The target is glucosamine 6-phosphate N-acetyltransferase, represented by this sequence: MHMKKSGDYYVTVVEDVTLGQIVATATLIIEHKFIHSCAKRGRVEDVVVSDECRGKQLGKLLLSTLTLLSKKLNCYKITLECLPQNVGFYKKFGYTVSEENYMCRRFLK

The starting binder is a nanobody, numbered sequentially rather than by an antibody scheme: QVQLQESGGGLVQAGGSLRLSCAASRSISDFLSTNWYRQPPGMQRELVATIFRRGEILYADSVKGRFTISRDRARNTVYLQMNSLKPEDTGVYYCNALEKDDSGLGLLNYWGQGTQVTVSS

Computed backbone of the complex, before any changes:
């Protein structure tokens, strides 16, 4: 497993050296809130795994790693957005559905 | 379905330079990452460099400071500039792209056919 820190971004990949390829990724982004005592929030993006059975194990490894990193960095919570069909997957790792909606406005790209 | 085509490989003397190109048949902005791998003779394929969707870059320790990965989103092309080449850099270099599948959790790998790099002493 390789992790790259770039400012507030922690990009993690899992490589299967026998297959010679990347088989999973996840990214942690640290968001600074300058109201509410300058708290920090972790945001998870780009969680993917190549094997459903191994994906459950690799998914657990990646999410647990990012959760521990968020705690080490003194984040008060860790959040993500996902497709509705993946809510059950994240609930297995202690996530709950928020009452708030994610709103998006695109600018041509 | 994504096609990746590598070019720029060849024979070069130690200390020389080569630039590899990987042209993608679809927008490289849609990939989670674009990667360069190499397979030395008789050895397992190994990750050389990665450029992630957001621009973060990762290098294998053996190539840090000598190799540079970059991209041109307008041309859907990823490059590997290889300087100060050593005989140990000899191998087949593969372009690879990672993409999220339609389920939102699965990983799709796309591979090029490879380009030979030979570094003579």
């Amino acid at each position: 497993m390789h992790m790259k820190k770039s400012g507030d971004y922690y990009v993690t990949v899992v490589e299967d050296v026998t297959l010679g390829q990347i088989v999973a990724t996840a990214t942690l982004i640290i968001e600074h809130k300058f109201i509410h005592s300058c708290a920090k929030r972790g945001r998870v993006e780009d969680v993917v795994v190549s094997d459903e059975c191994r994906g459950k194990q690799l998914g657990k490894l990646l999410l647990s790693t990012l959760t521990l990193l968020s705690k080490k960095l003194n984040c008060y919570k860790i959040t993500l957005e996902c497709l509705p069909q993946n809510v059950g997957f994240y609930k297995k790792f202690g996530y709950t559905v928020s009452e708030e909606n994610y709103m998006c406005r695109r600018f041509l790209k | 379905q994504v096609q990746l085509q590598e070019s720029g490989g060849g024979l070069v003397q130690a200390g020389g330079s080569l630039r590899l190109s990987c042209a993608a048949s679809r927008s490289i902005s849609d990939f989670l990452s674009t990667n360069w791998y190499r397979q030395p003779p008789g050895m397992q394929r190994e990750l050389v460099a990665t450029i992630f969707r957001r621009g973060e870059i990762l290098y294998a320790d053996s190539v840090k400071g000598r190799f540079t990965i970059s991209r041109d989103r307008a041309r859907n092309t990823v490059y590997l500039q290889m300087n100060s080449l050593k005989p140990e850099d000899t191998g087949v270099y593969y372009c690879n792209a990672l993409e999220k599948d339609d389920s939102g959790l699965g990983l799709l790998n796309y591979w090029g056919q490879g380009t030979q790099v030979t570094v003579s002493s």

All structures and effects are computed rather than measured, each effect coming from a comparison of predicted interfaces.

## Mutant 1: G106L

Predicted binding is first examined for G106L, in CDR3, and the result is near parity with the starting sequence. The glycine only grazes target V48 and V49, whereas leucine rests against target S50 and D51. There seems to be room for a side chain here but little reward for it, and the starting sequence remains the parent sequence, from which the next mutant is made.

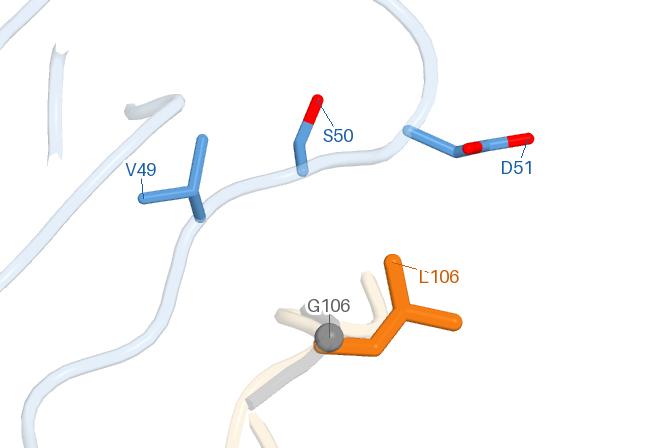
G106L beside target V49, S50 and D51, with the old side chain in gray, the new one in orange and target residues in blue. In every panel, a dashed line is a polar contact in that particular model; the description keeps to bonds found in a majority of the models.

## Mutant 2: E56V

The predicted effect of E56V, in CDR2, is to strengthen binding. Valine keeps the glutamate's contact with target V11 and also meets target K4 and S6. A compact nonpolar group plausibly suits these strand residues better than a carboxylate, which is costly to withdraw from water. E56V enters the parent sequence.

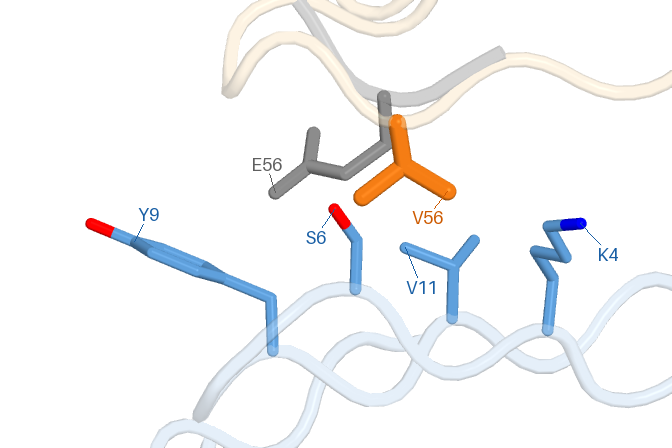
E56V with target K4, S6, Y9 and V11.

## Mutant 3: I57V, L98E and S103T

Next to the parent sequence, the mutant combining I57V in CDR2 with L98E and S103T in CDR3 is predicted to bind far worse. Binder position 57 stays marginal, and position 103 keeps its backbone hydrogen bond to target N86. The clearest change is at 98, where a leucine lying against target I22 becomes a glutamate that hardly reaches it. A charge beside that nonpolar residue may be costly, but the three effects cannot be separated. None is kept.

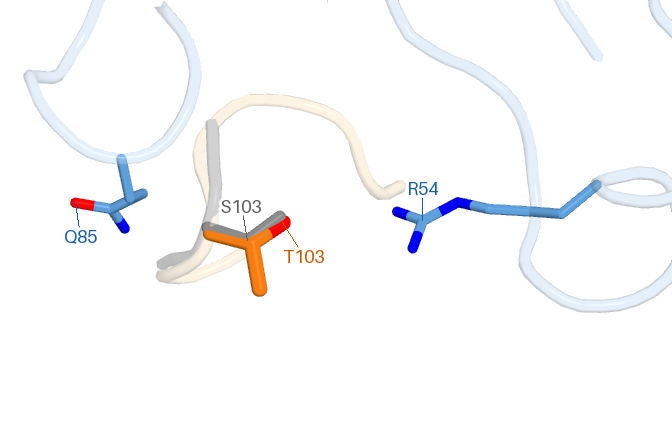
S103T with target R54 and Q85.

## Mutant 4: D102Y

D102Y, in CDR3, is expected to leave the nanobody less able to bind. The aspartate only skims target L83 and Q85, and tyrosine manages no more than a slight touch on L83. Meanwhile, the neighboring binder residue S103 loses its backbone hydrogen bond to target N86, which suggests that the ring disturbs the loop. D102 is retained.

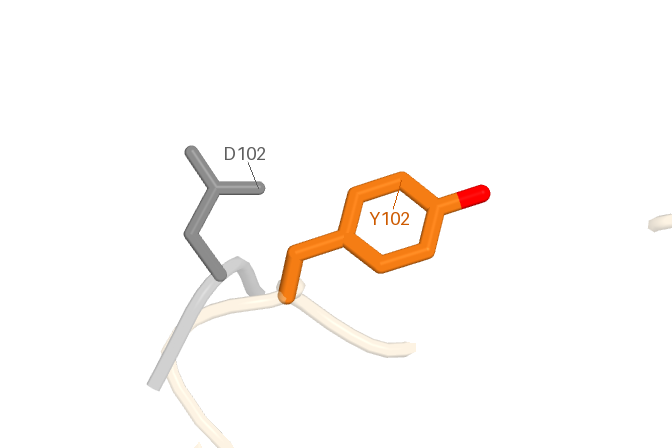
D102Y, with no target residue near enough to be drawn.

## Mutant 5: L32I

With L32I, in CDR1, the modelled association seems to improve. Both isomers sit against target D46 and V48, so the contacts do not explain the gain. Isoleucine branches closer to the backbone and may simply fit the same space better. L32I joins E56V in the parent sequence.

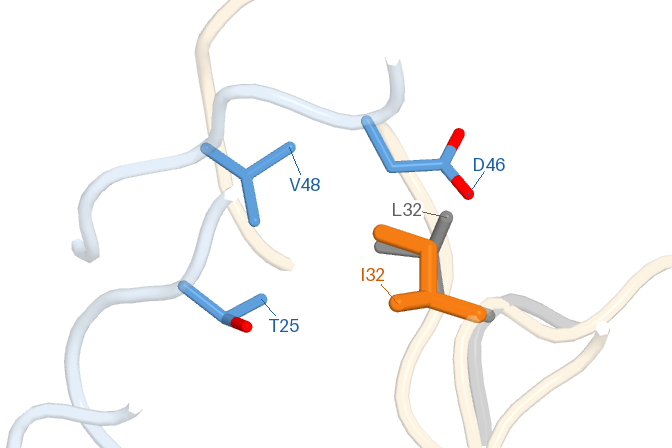
L32I with target T25, D46 and V48.

## Mutant 6: S29D, L98A and S103T

When S29D, L98A and S103T are examined together, the result is a loss of predicted binding relative to the parent sequence. Binder position 29, in CDR1, has no stable target contact before or after, and T103 preserves the backbone hydrogen bond to target N86. Alanine at 98 gives up the contact with target I22, although that visible change need not be the cause. The combination is discarded.

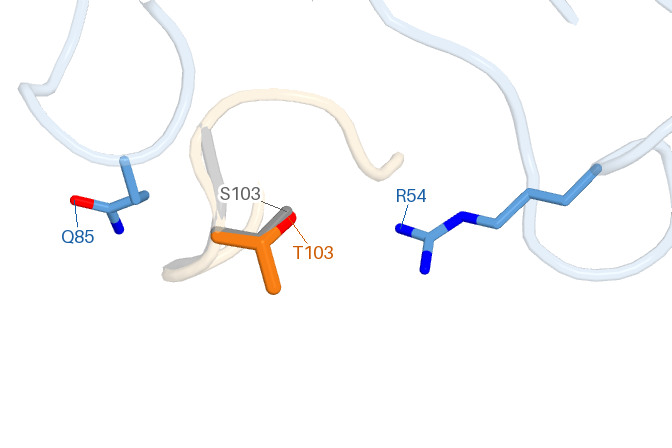
S103T beside target R54 and Q85.

## Mutant 7: I32Y

What I32Y does to predicted binding is weaken it greatly. Tyrosine forms hydrogen bonds to target T25 and T27 and lies against T25 and D46, but loses the isoleucine's contact with target V48. The new bonds apparently fail to repay the cost of fitting a large ring where a smaller aliphatic group sat. I32 stays.

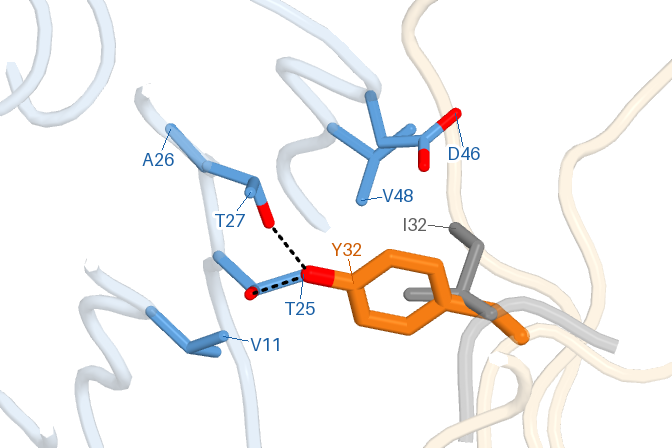
I32Y with target V11, T25, A26, T27, D46 and V48.

## Mutant 8: R54Y

Compared with the parent sequence, the CDR2 mutant R54Y is predicted to bind about equally well. The binder's arginine forms a salt bridge with target E45 but also lies near the like charge of target R43. Tyrosine keeps the contacts with target Y9 and I29, and both touches and hydrogen bonds to E45. Elsewhere, binder Q44 and R45 gain hydrogen bonds, while binder K100 loses a salt bridge to target D46. These changes may roughly cancel, and the parent sequence is unchanged.

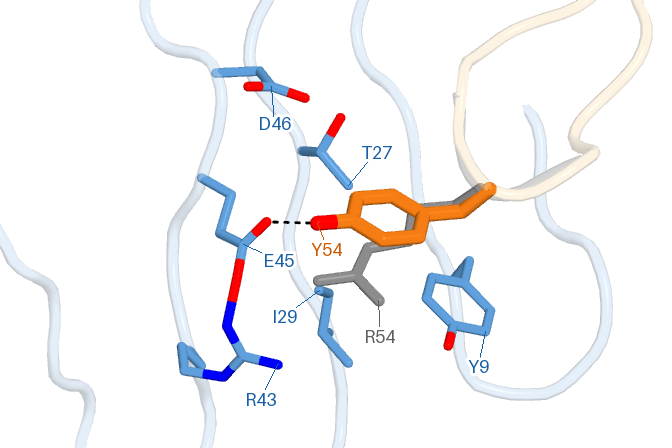
R54Y with target Y9, T27, I29, R43, E45 and D46.

## Mutant 9: N35P, R54Y and L98A

Together, N35P, R54Y and L98A are expected to leave the nanobody better able to bind. Y54 again meets target Y9, I29 and E45, and the K100 salt bridge is again lost. In the binder's framework, Q44 hydrogen bonds to the backbone of target T18, and R45 to target Q21. Neither P35, in CDR1, nor A98 has a stable target contact, although N35 grazed target I22 and L98 rested on it.

Because R54Y alone is neutral, the gain presumably involves one or both of its companions, perhaps through loop shape, but the contacts do not show how. All three mutations enter the parent sequence.

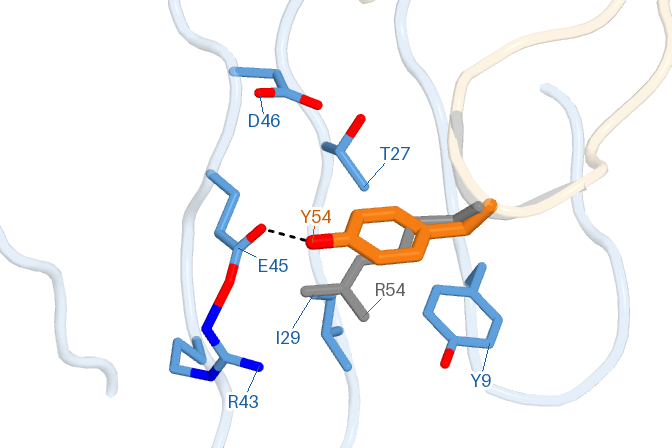
R54Y among target Y9, T27, I29, R43, E45 and D46.

## Mutant 10: L107M

With L107M, in CDR3, the computed association seems to hold. Methionine keeps the leucine's contacts with target V23 and V48, exchanges target S50 for A24, and makes a hydrogen bond between its backbone and that of target V49. Either aliphatic side chain appears to cover this patch adequately, and L107 is retained.

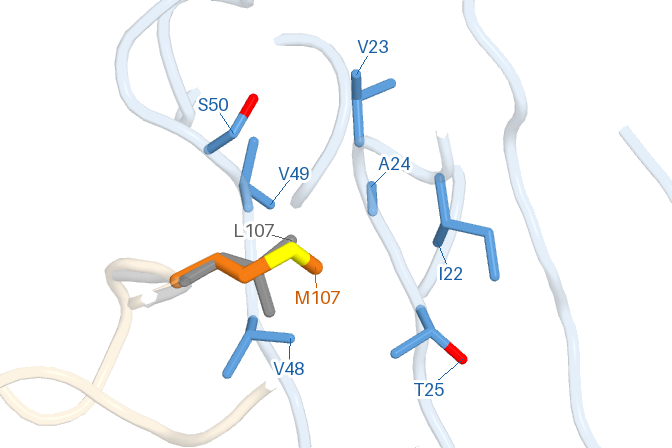
L107M with target I22, V23, A24, T25, V48, V49 and S50.

## Mutant 11: T34Q

For T34Q, in CDR1, the comparison of predicted binding gives approximate parity with the parent sequence. Neither threonine nor glutamine engages the target in a lasting way, which probably explains why the longer polar side chain matters so little. The mutation is not carried forward.

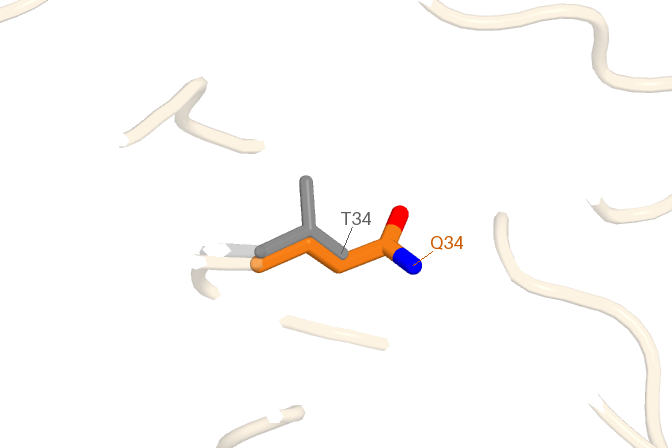
T34Q, with no target residue close enough to appear.

## Mutant 12: F52L, G104A and L107Y

The joint effect of F52L, G104A and L107Y is to weaken predicted binding severely. In the parent sequence, F52 of CDR2 covers target V11, V13 and T25, G104 brushes target V47, L83 and N86, and L107 lies on target V23, V48 and S50. The mutant cannot be placed reliably on the target, so its contacts are unknown. Reshaping both nonpolar patches while stiffening CDR3 may be too disruptive, but no single mutation can be blamed. All are discarded.

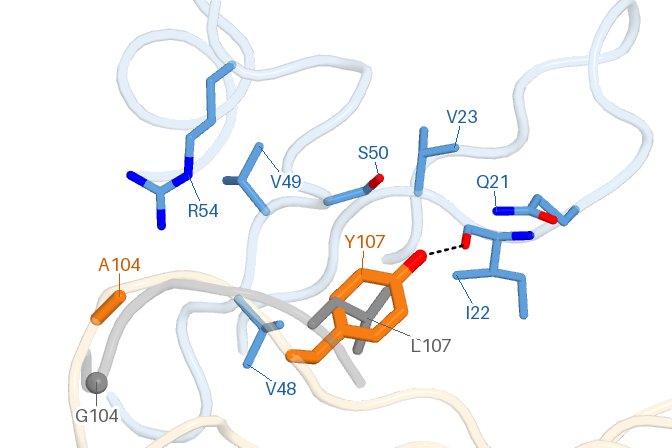
L107Y and G104A with target Q21, I22, V23, V48, V49, S50 and R54.

## Mutant 13: I32L, R53H and G104S

Set against the parent sequence, the mutant carrying I32L, R53H and G104S is predicted to bind far worse. Leucine at 32 keeps target D46 but loses V48, and histidine at 53, in CDR2, reduces the salt bridge with D46 to a hydrogen bond. S104 gains a backbone hydrogen bond to target R54, and several surrounding contacts shift. Reversing L32I and removing a charge pair are both plausible costs, though neither is isolated here. The parent sequence stands.

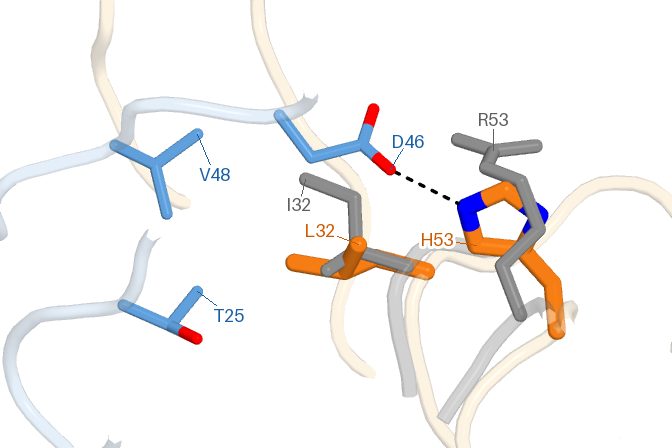
I32L and R53H with target T25, D46 and V48.

## Mutant 14: S103T

S103T alone is expected to leave the nanobody about as able to bind as before. The backbone hydrogen bond to target N86 persists, and another forms to target Q85. Since these bonds use the main chain, an added methyl group plausibly matters little. This hints that the losses in mutants 3 and 6 arise from their other mutations, although their parent sequences differ from this one. S103 is kept.

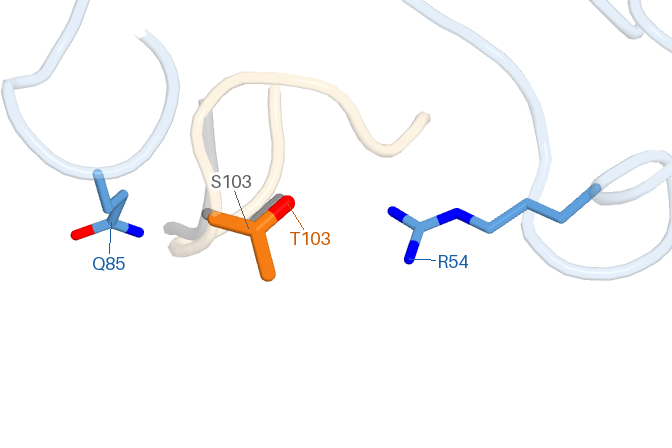
S103T near target R54 and Q85.

## Mutant 15: F52Y, I57M and G106W

With F52Y, I57M and G106W, the modelled association seems to deteriorate sharply. Y52 holds target V11 and V13 but loses T25, while M57 remains at the fringe of target K4. W106 spreads over target V49, S50, D51 and R54, yet its binder neighbor L105 loses target Y90. The tryptophan's added surface is evidently not enough to offset the costs of this combination, which is not kept.

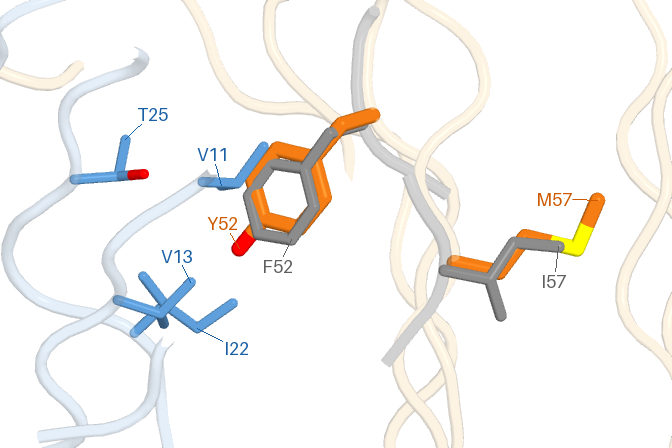
F52Y and I57M with target V11, V13, I22 and T25.

## Mutant 16: F52Y

When F52Y is examined alone, the result is a large loss of predicted binding relative to the parent sequence. The ring again keeps target V11 and V13 and loses T25. As in mutant 15, binder V56 loses target Y9, and binder Q44 its hydrogen bond to target T18. A hydroxyl group probably fits poorly in this largely nonpolar site and shifts the binder. It could by itself account for the previous result, and F52 stays.

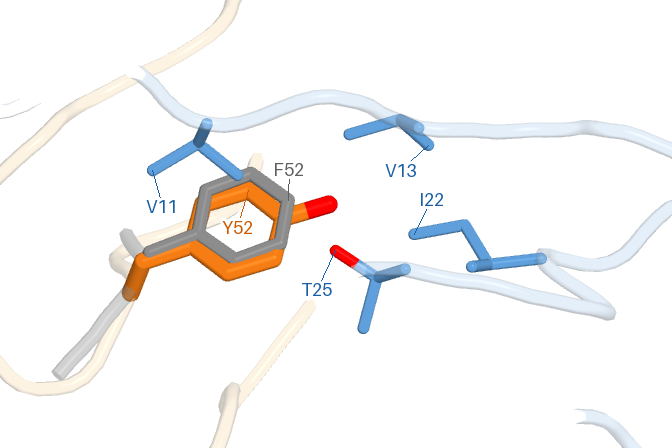
F52Y with target V11, V13, I22 and T25.

## Mutant 17: I32Y

What I32Y does in the current parent sequence is weaken predicted binding. Unlike in mutant 7, tyrosine keeps both target D46 and V48 while adding T25. In CDR3, however, L105 trades target Y90 for V47, and L107 loses target V23. Loss of V48 therefore cannot explain both tyrosine results, and excess bulk is the more consistent inference. I32 is retained.

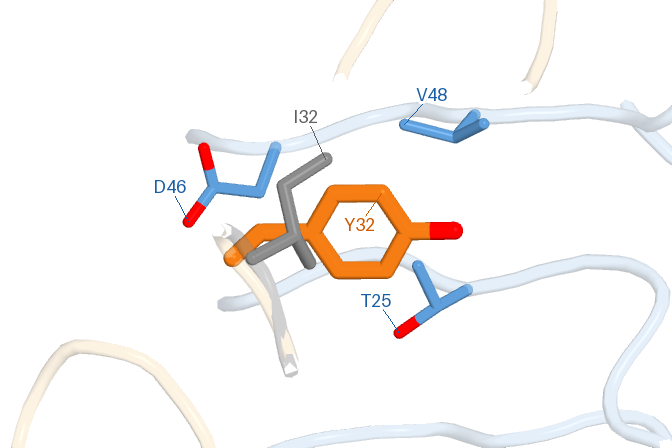
I32Y with target T25, D46 and V48.

## Mutant 18: I32L, T50Q and R53F

Next to the parent sequence, the mutant with I32L, T50Q and R53F is predicted to bind far worse. L32 still meets target D46 and V48, and Q50, in CDR2, only skims target V13 and I22. F53 forfeits the salt bridge to target D46 and finds no stable partner. Binder K100 pairs with D46 instead, but framework residues Q44, R45 and L47 lose contacts. As in mutant 13, removal of R53 is a likely but unisolated contributor, and the mutations are discarded.

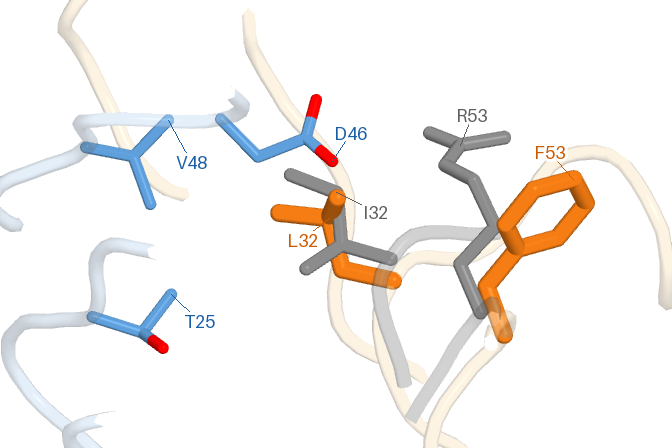
I32L and R53F with target T25, D46 and V48.

## The resulting design

The best design overall is mutant 9, which carries L32I, N35P, R54Y, E56V and L98A. It has a confidently modelled interface and is predicted to bind far better than the starting nanobody.

Its sequence is: QVQLQESGGGLVQAGGSLRLSCAASRSISDFISTPWYRQPPGMQRELVATIFRYGVILYADSVKGRFTISRDRARNTVYLQMNSLKPEDTGVYYCNAAEKDDSGLGLLNYWGQGTQVTVSS

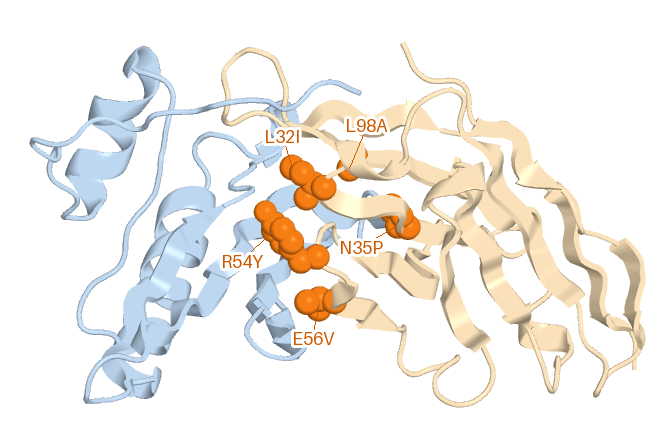
The whole final complex, with the target in pale blue, the binder in pale orange and the side chains that differ from the start as orange spheres.

The predictions favor closely fitted nonpolar side chains at the binder positions with the clearest evidence. These are phenylalanine at 52 against target V11, V13 and T25, isoleucine at 32 against target D46 and V48, and valine at 56 against target K4, S6, Y9 and V11. Arginine at 53, paired with target D46, appears worth keeping, although it is only ever replaced in combination. Position 54 accepts arginine or tyrosine beside target E45, while P35 and A98 are supported only as a set with Y54.

In CDR3, leucine or methionine at 107 covers target V23 and V48. L105 lies against target N86, F89 and Y90, and the loop's backbone hydrogen bonds to target V49 and N86. Framework residues Y37, Q44, R45 and L47 engage the target between E15 and I22, but they and L105 are never varied, so their preferences remain untested.

The predictions disfavor tyrosine at binder positions 32, 52 and 102 and, less certainly, a negative charge at 98 or the loss of the positive charge at 53. Overall, they favor side chains that match the size and polarity of their site over larger ones that merely reach more of the target.